# Nanobody edits against a Micrococcales response regulator

The target is a response regulator transcription factor from Micrococcales, possibly one domain of it, and the binder is a nanobody.

Target sequence: MAAVRSHYEVLPGLTPREREILDHVVAGRTYGEIARTLVVSEKTVGSHISNMLRKTGAANRLDLFRLATRPVDGTPRPSS

Starting nanobody sequence: EVQLVESGGGLVQAGGSLRLSCVASGIPIRLHVMAWYRQPPGNERDWVATIRGGKTNYADSVKGRFTVSRDNAKNTLYLQMNSLEPEDTATYYCWDYDERIWGQGTLVTVSS

Structures and effects on binding are all computed, the latter from how a structure prediction model scored each interface; nothing here was measured. Residues are counted sequentially along each chain.

## Y97R

The first candidate replaced Tyr97, in the nanobody's CDR3, with arginine. It ranked better than the starting design, and the edit was carried forward. In the starting model, the Tyr97 ring lay against target residues Leu11, Pro12 and Thr56, and its side chain hydrogen-bonded to the backbone of target Lys55. Arg97 instead bonded to the backbone of Thr56 and rested on Leu67. Two other side-chain hydrogen bonds disappeared, from binder Trp47 to the Lys55 backbone and from binder Asn57 to the Arg54 backbone. On balance, these contacts do not explain the gain.

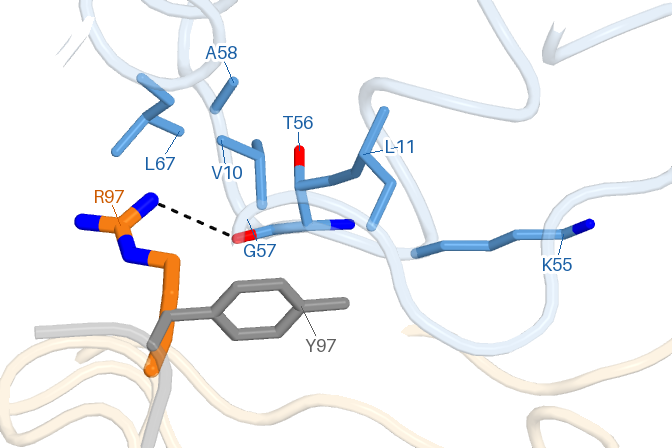
Close-up of Y97R, with the old side chain in gray, the new one in orange and target residues, including Lys55, Thr56 and Leu67, in blue. Each close-up shows one of several predicted models, with close polar atoms joined by dashes; a bond that most other predictions lack is treated as absent in the text.

## R97F

The next candidate changed the same CDR3 position again, from arginine to phenylalanine. Computed binding went up once more, so Phe97 entered the parent sequence. The arginine's hydrogen bond to Thr56 and its contact with Leu67 were replaced by an aromatic ring against target Leu11, Lys55 and Thr56. Elsewhere, binder Asn57 regained its bond to the Arg54 backbone, and binder Arg100 gained one to the Leu67 backbone. A plausible reason is that a nonpolar ring suits a surface that includes Leu11 better than a charged chain does.

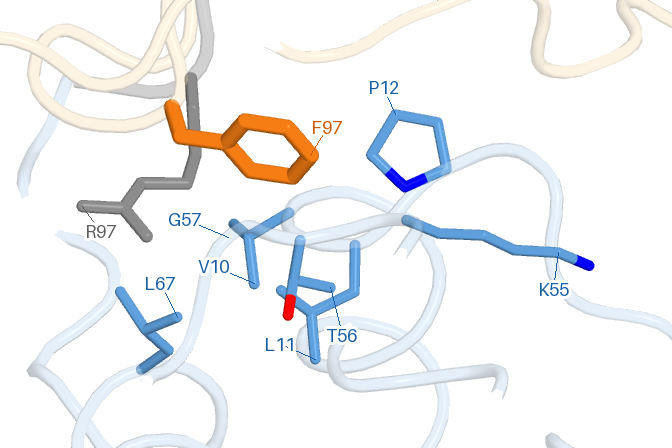
Close-up of R97F beside target residues Leu11, Lys55 and Thr56.

## K55R

In CDR2, binder Lys55 became arginine. The candidate ranked about level with the parent sequence, which stayed as it was. Neither side chain had a steady contact with the target, and both carry a positive charge, so a small effect is unsurprising. The only change noted was at binder Lys63, which no longer sat close to the like-charged Arg54 of the target.

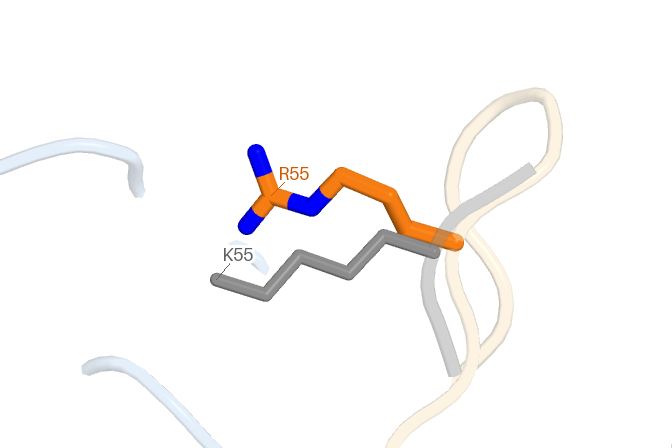
Close-up of K55R, where no target residue is close enough to be drawn.

## R52F

This candidate put phenylalanine in place of Arg52, also in CDR2. Computed binding went down, and the edit was dropped. Arg52 had formed a salt bridge with target Asp63 and a side-chain hydrogen bond to the backbone of Gly57. Phe52 made only marginal contact with Gly57. Binder Glu44 picked up a salt bridge with target Arg19, while Arg100 lost its bond to the Leu67 backbone. The likely reason for the drop is that phenylalanine has no charge to pair with Asp63.

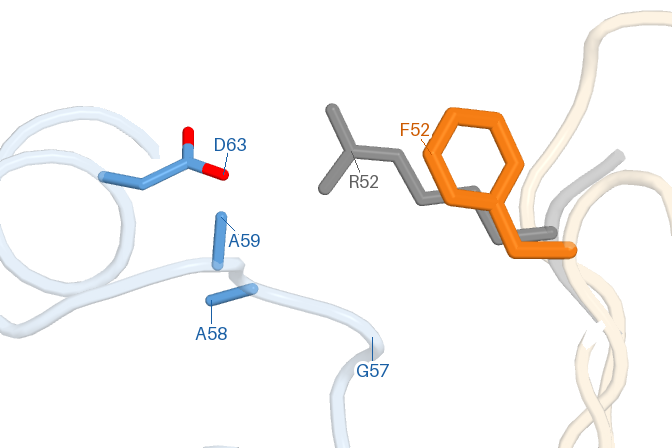
Close-up of R52F with target residues Gly57, Ala58, Ala59 and Asp63.

## V33E

Val33, in CDR1, was changed to glutamate. The candidate ranked far worse than the parent sequence and was set aside. Valine had only grazed target Thr56 and Gly57, whereas Glu33 lay against Gly57 and hydrogen-bonded to its backbone. Despite this closer contact, binder Thr50 no longer rested on target Lys55, and Asn57 lost its bond to the Arg54 backbone. Placing a charged group where a nonpolar one had been may have cost more than the new bond returned.

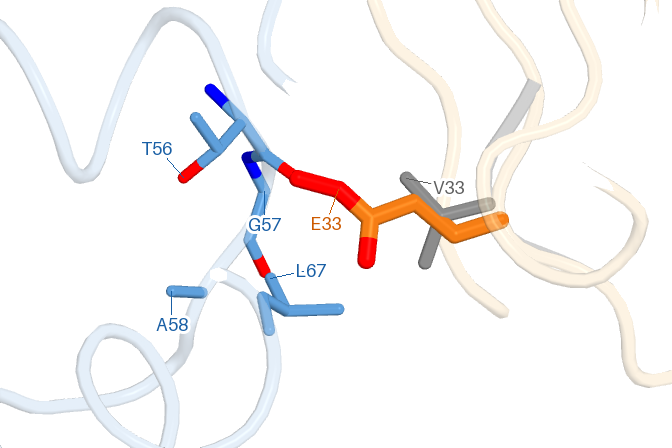
Close-up of V33E with target residues Thr56, Gly57, Ala58 and Leu67.

## F97H

Position 97 in CDR3 was revisited, with histidine replacing phenylalanine. Computed binding fell by a large margin, and Phe97 was kept. The phenylalanine had covered target Leu11, Lys55 and Thr56; of these, His97 kept only Thr56. Binder Lys63 also moved out of range of the like-charged target Arg54. Histidine is aromatic too, but it is smaller and more polar, which probably makes it a poorer partner for Leu11.

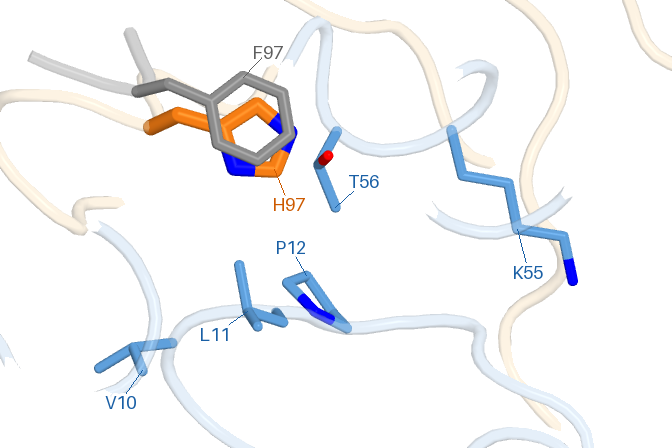
Close-up of F97H with target residues Leu11, Pro12, Lys55 and Thr56.

## T50A

Here Thr50 of CDR2 was shortened to alanine. The candidate ranked far worse, leaving the parent sequence unchanged. Thr50 had rested on target Lys55 and used its side chain to hydrogen-bond to that residue's backbone. With Ala50, the model could not place the nanobody on the target with confidence, so its new contacts cannot be read. Alanine has no hydroxyl and cannot make that bond, a likely part of the loss.

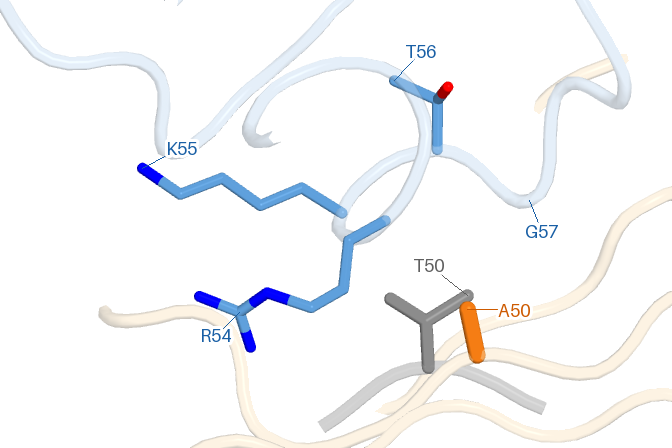
Close-up of T50A with target residues Arg54, Lys55, Thr56 and Gly57.

## N57Y

Asn57, another CDR2 residue, was exchanged for tyrosine. This candidate ranked worse than the parent sequence, and asparagine was retained. Asn57 had touched target Arg54 and hydrogen-bonded to its backbone through the side chain. Tyr57 spread over both Arg54 and Gly57, and binder Arg52 also came to rest on Gly57, but the bond to Arg54 was gone. The added surface contact apparently did not make up for that lost polar link.

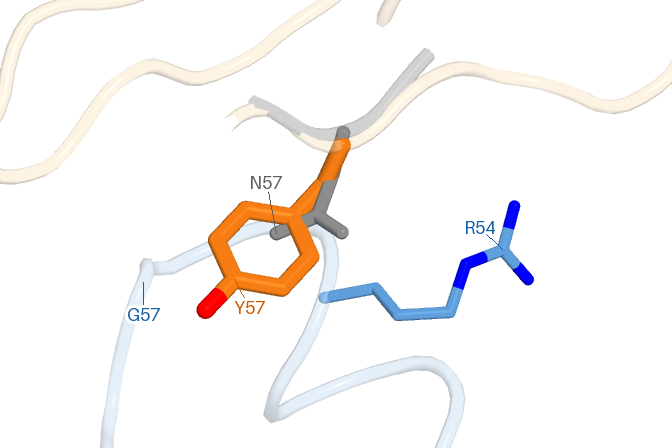
Close-up of N57Y with target residues Arg54 and Gly57.

## R100D

In CDR3, Arg100 was replaced by aspartate, reversing its charge. Computed binding dropped steeply, and the edit was not kept. Arg100 had lain against target Val10 and Arg70, with side-chain hydrogen bonds to the backbones of Leu67 and Arg70. Because it sat near the like charge of Arg70, a negative residue might have looked attractive. Yet the model found no trustworthy placement for the Asp100 version. The shorter aspartate probably cannot replace the arginine's several contacts, whatever it offers in charge.

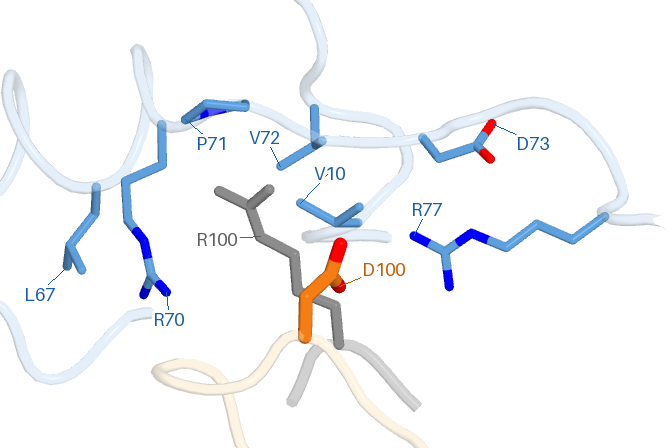
Close-up of R100D with target residues that include Val10, Leu67, Arg70 and Pro71.

## Y58F

Tyr58, in CDR2, lost its hydroxyl by becoming phenylalanine. The candidate was nearly indistinguishable in rank from the parent sequence, which was left alone. This residue's listed contact was a hydrogen bond from its own backbone to target Arg54, and Phe58 kept it. Binder Arg52 additionally settled against Gly57. Since the side chain was not the part making the bond, the small effect makes sense.

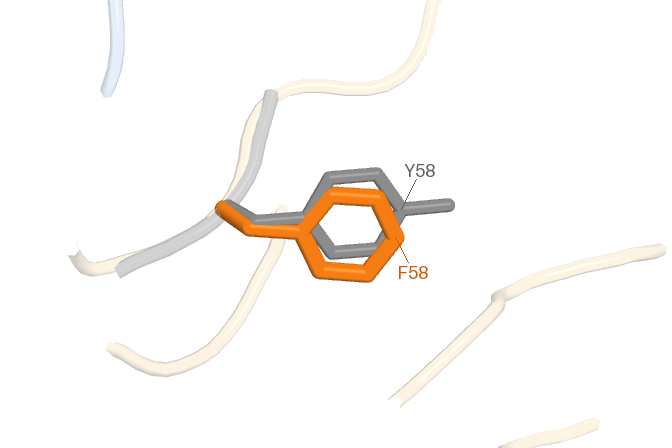
Close-up of Y58F, where no target residue is close enough to be drawn.

## R52M

A second replacement at Arg52 in CDR2 brought in methionine. It ranked far worse than the parent sequence, so the arginine remained. Met52 lay against target Gly57 but had neither the hydrogen bond to that residue's backbone nor the salt bridge with Asp63. Binder Lys63 again moved away from target Arg54. As with phenylalanine, an uncharged side chain left Asp63 without its partner, the probable source of the loss.

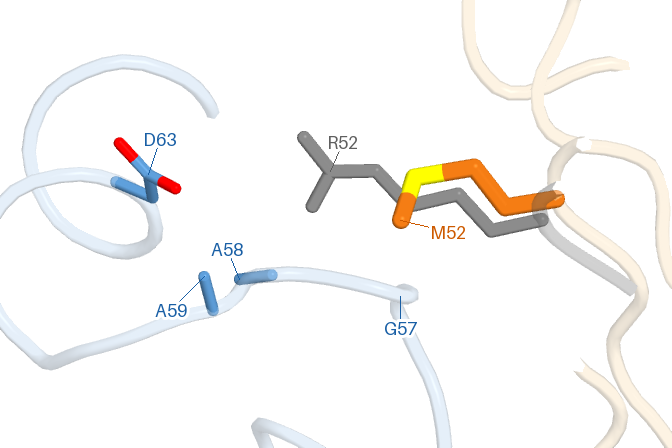
Close-up of R52M with target residues Gly57, Ala58, Ala59 and Asp63.

## R100G

Glycine was then tried in place of Arg100 in CDR3. Computed binding went down sharply, and the parent sequence stood. All the side-chain contacts with target Val10, Leu67 and Arg70 were removed, and the model again gave no reliable placement of the nanobody. Glycine has no side chain with which to replace them, and that is the simplest explanation.

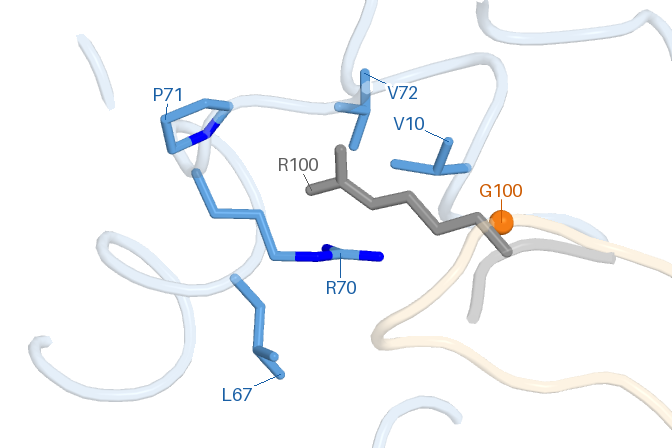
Close-up of R100G with target residues Val10, Leu67, Arg70, Pro71 and Val72.

## V33I

At position 33 in CDR1, valine was lengthened to isoleucine. The candidate ranked better than the parent sequence, and Ile33 was carried forward alongside Phe97. Where Val33 had made slight contact with target Thr56 and Gly57, Ile33 lay firmly against Gly57 and reached Leu67. The extra carbon probably helped by adding nonpolar contact, notably with Leu67.

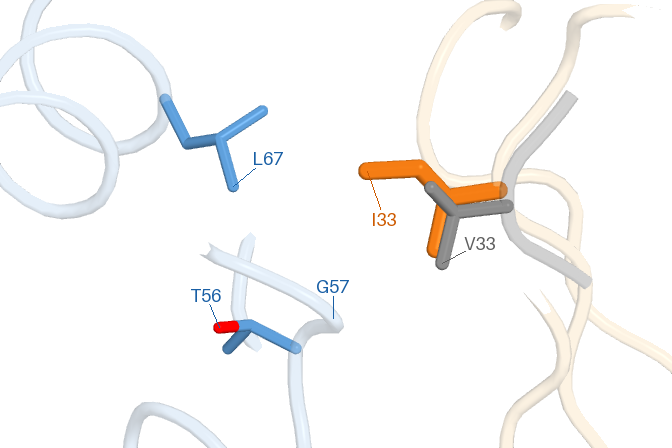
Close-up of V33I with target residues Thr56, Gly57 and Leu67.

## E99A

Glu99, in CDR3, was trimmed to alanine. This left the candidate's rank about the same, and the parent sequence was not altered. The glutamate had only brushed against target Arg77, and Ala99 had no steady contact at all. Although the two charges are opposite, the contact was probably too slight to matter much.

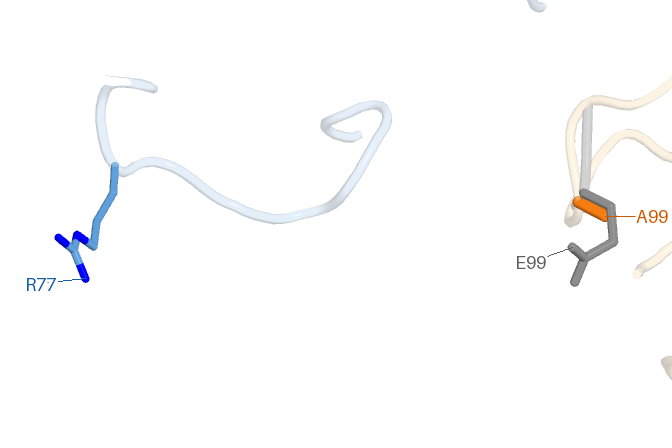
Close-up of E99A with target residue Arg77.

## R52Q

Glutamine was the next replacement for Arg52 in CDR2. Computed binding went down, and the edit was discarded. Gln52 made only faint contact with target Gly57, and the salt bridge with Asp63 was gone. Binder Asn57 also lost its hydrogen bond to the Arg54 backbone. Glutamine is polar but carries no charge, which suggests that polarity alone is not enough opposite Asp63.

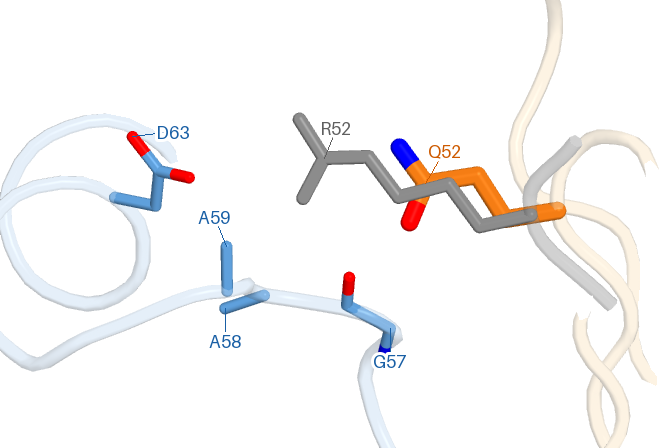
Close-up of R52Q with target residues Gly57, Ala58, Ala59 and Asp63.

## F97Y

This candidate returned position 97 in CDR3 to tyrosine, now with Ile33 present. It ranked worse than the parent sequence, so Phe97 stayed. Tyr97 kept the contacts with target Leu11, Pro12 and Thr56 and added a side-chain hydrogen bond to the Lys55 backbone. Meanwhile, Ile33 lost its contact with Gly57. The hydroxyl may cost more in this largely nonpolar setting than its bond repays, though the contacts alone do not settle it.

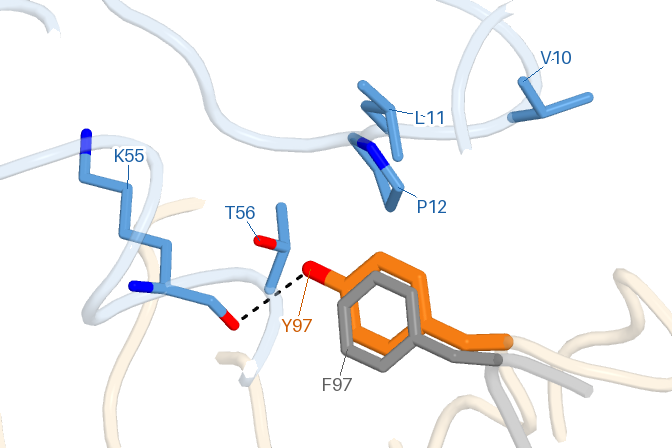
Close-up of F97Y with target residues Val10, Leu11, Pro12, Lys55 and Thr56.

## R100K

Lysine replaced Arg100 in CDR3, keeping the positive charge. The candidate ranked worse, and the parent sequence was retained. Arg100 had touched target Val10 and Arg70 and hydrogen-bonded to the backbones of Leu67, Arg70 and Pro71. Lys100 kept only Val10. Binder Thr50 also lost its contact with Lys55, and Asp98 its backbone hydrogen bond to Arg70. Charge alone evidently did not preserve the arginine's network, probably because lysine has fewer groups able to hydrogen-bond.

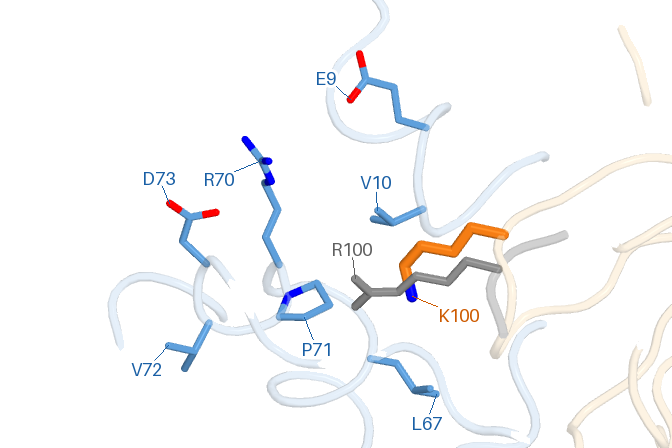
Close-up of R100K with target residues that include Val10, Leu67, Arg70 and Pro71.

## The final sequence: Y97F/V33I

The best design overall was the V33I candidate, which differs from the start by Phe97 and Ile33. It ranked far better than the starting nanobody, with a confidently predicted interface.

Final nanobody sequence: EVQLVESGGGLVQAGGSLRLSCVASGIPIRLHIMAWYRQPPGNERDWVATIRGGKTNYADSVKGRFTVSRDNAKNTLYLQMNSLEPEDTATYYCWDFDERIWGQGTLVTVSS

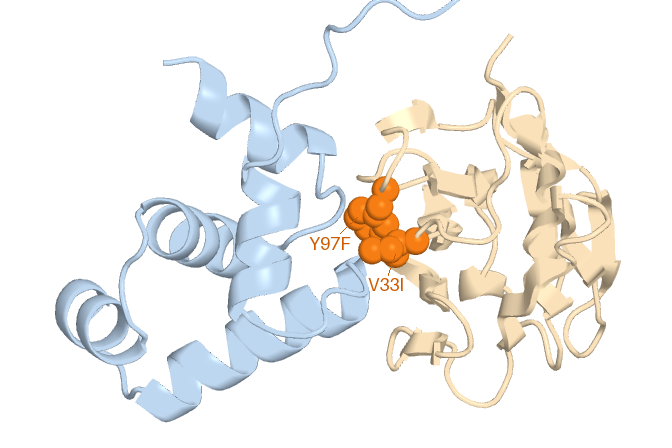
The whole final complex, with the target in pale blue, the binder in pale orange and the side chains that differ from the start as orange spheres.

## What this target wants from a binder

The predictions favor phenylalanine at position 97, against target Leu11, Pro12 and Thr56. Tyrosine, arginine and histidine all ranked below it. At position 33, they favor a nonpolar side chain long enough to reach Leu67, and disfavor the charge of glutamate.

Arginine is favored at two places. At position 52 it pairs with Asp63, and phenylalanine, methionine and glutamine all ranked worse. At position 100 it bonds to the backbones of Leu67, Arg70 and Pro71; lysine ranked worse, and aspartate and glycine far worse.

Small polar side chains that hydrogen-bond to the target's backbone are favored at positions 50 and 57, though only one replacement was tried at each. Positions 55, 58 and 99 tolerated their single edits with little change. Trp47, Trp95 and Asp60 also touch the target in the final model, but were never varied, so their importance is untested.

What to avoid, by these predictions, is removing the charge opposite Asp63, shortening Arg100, or trusting a new hydrogen bond by itself: V33E and F97Y each gained one and still ranked worse.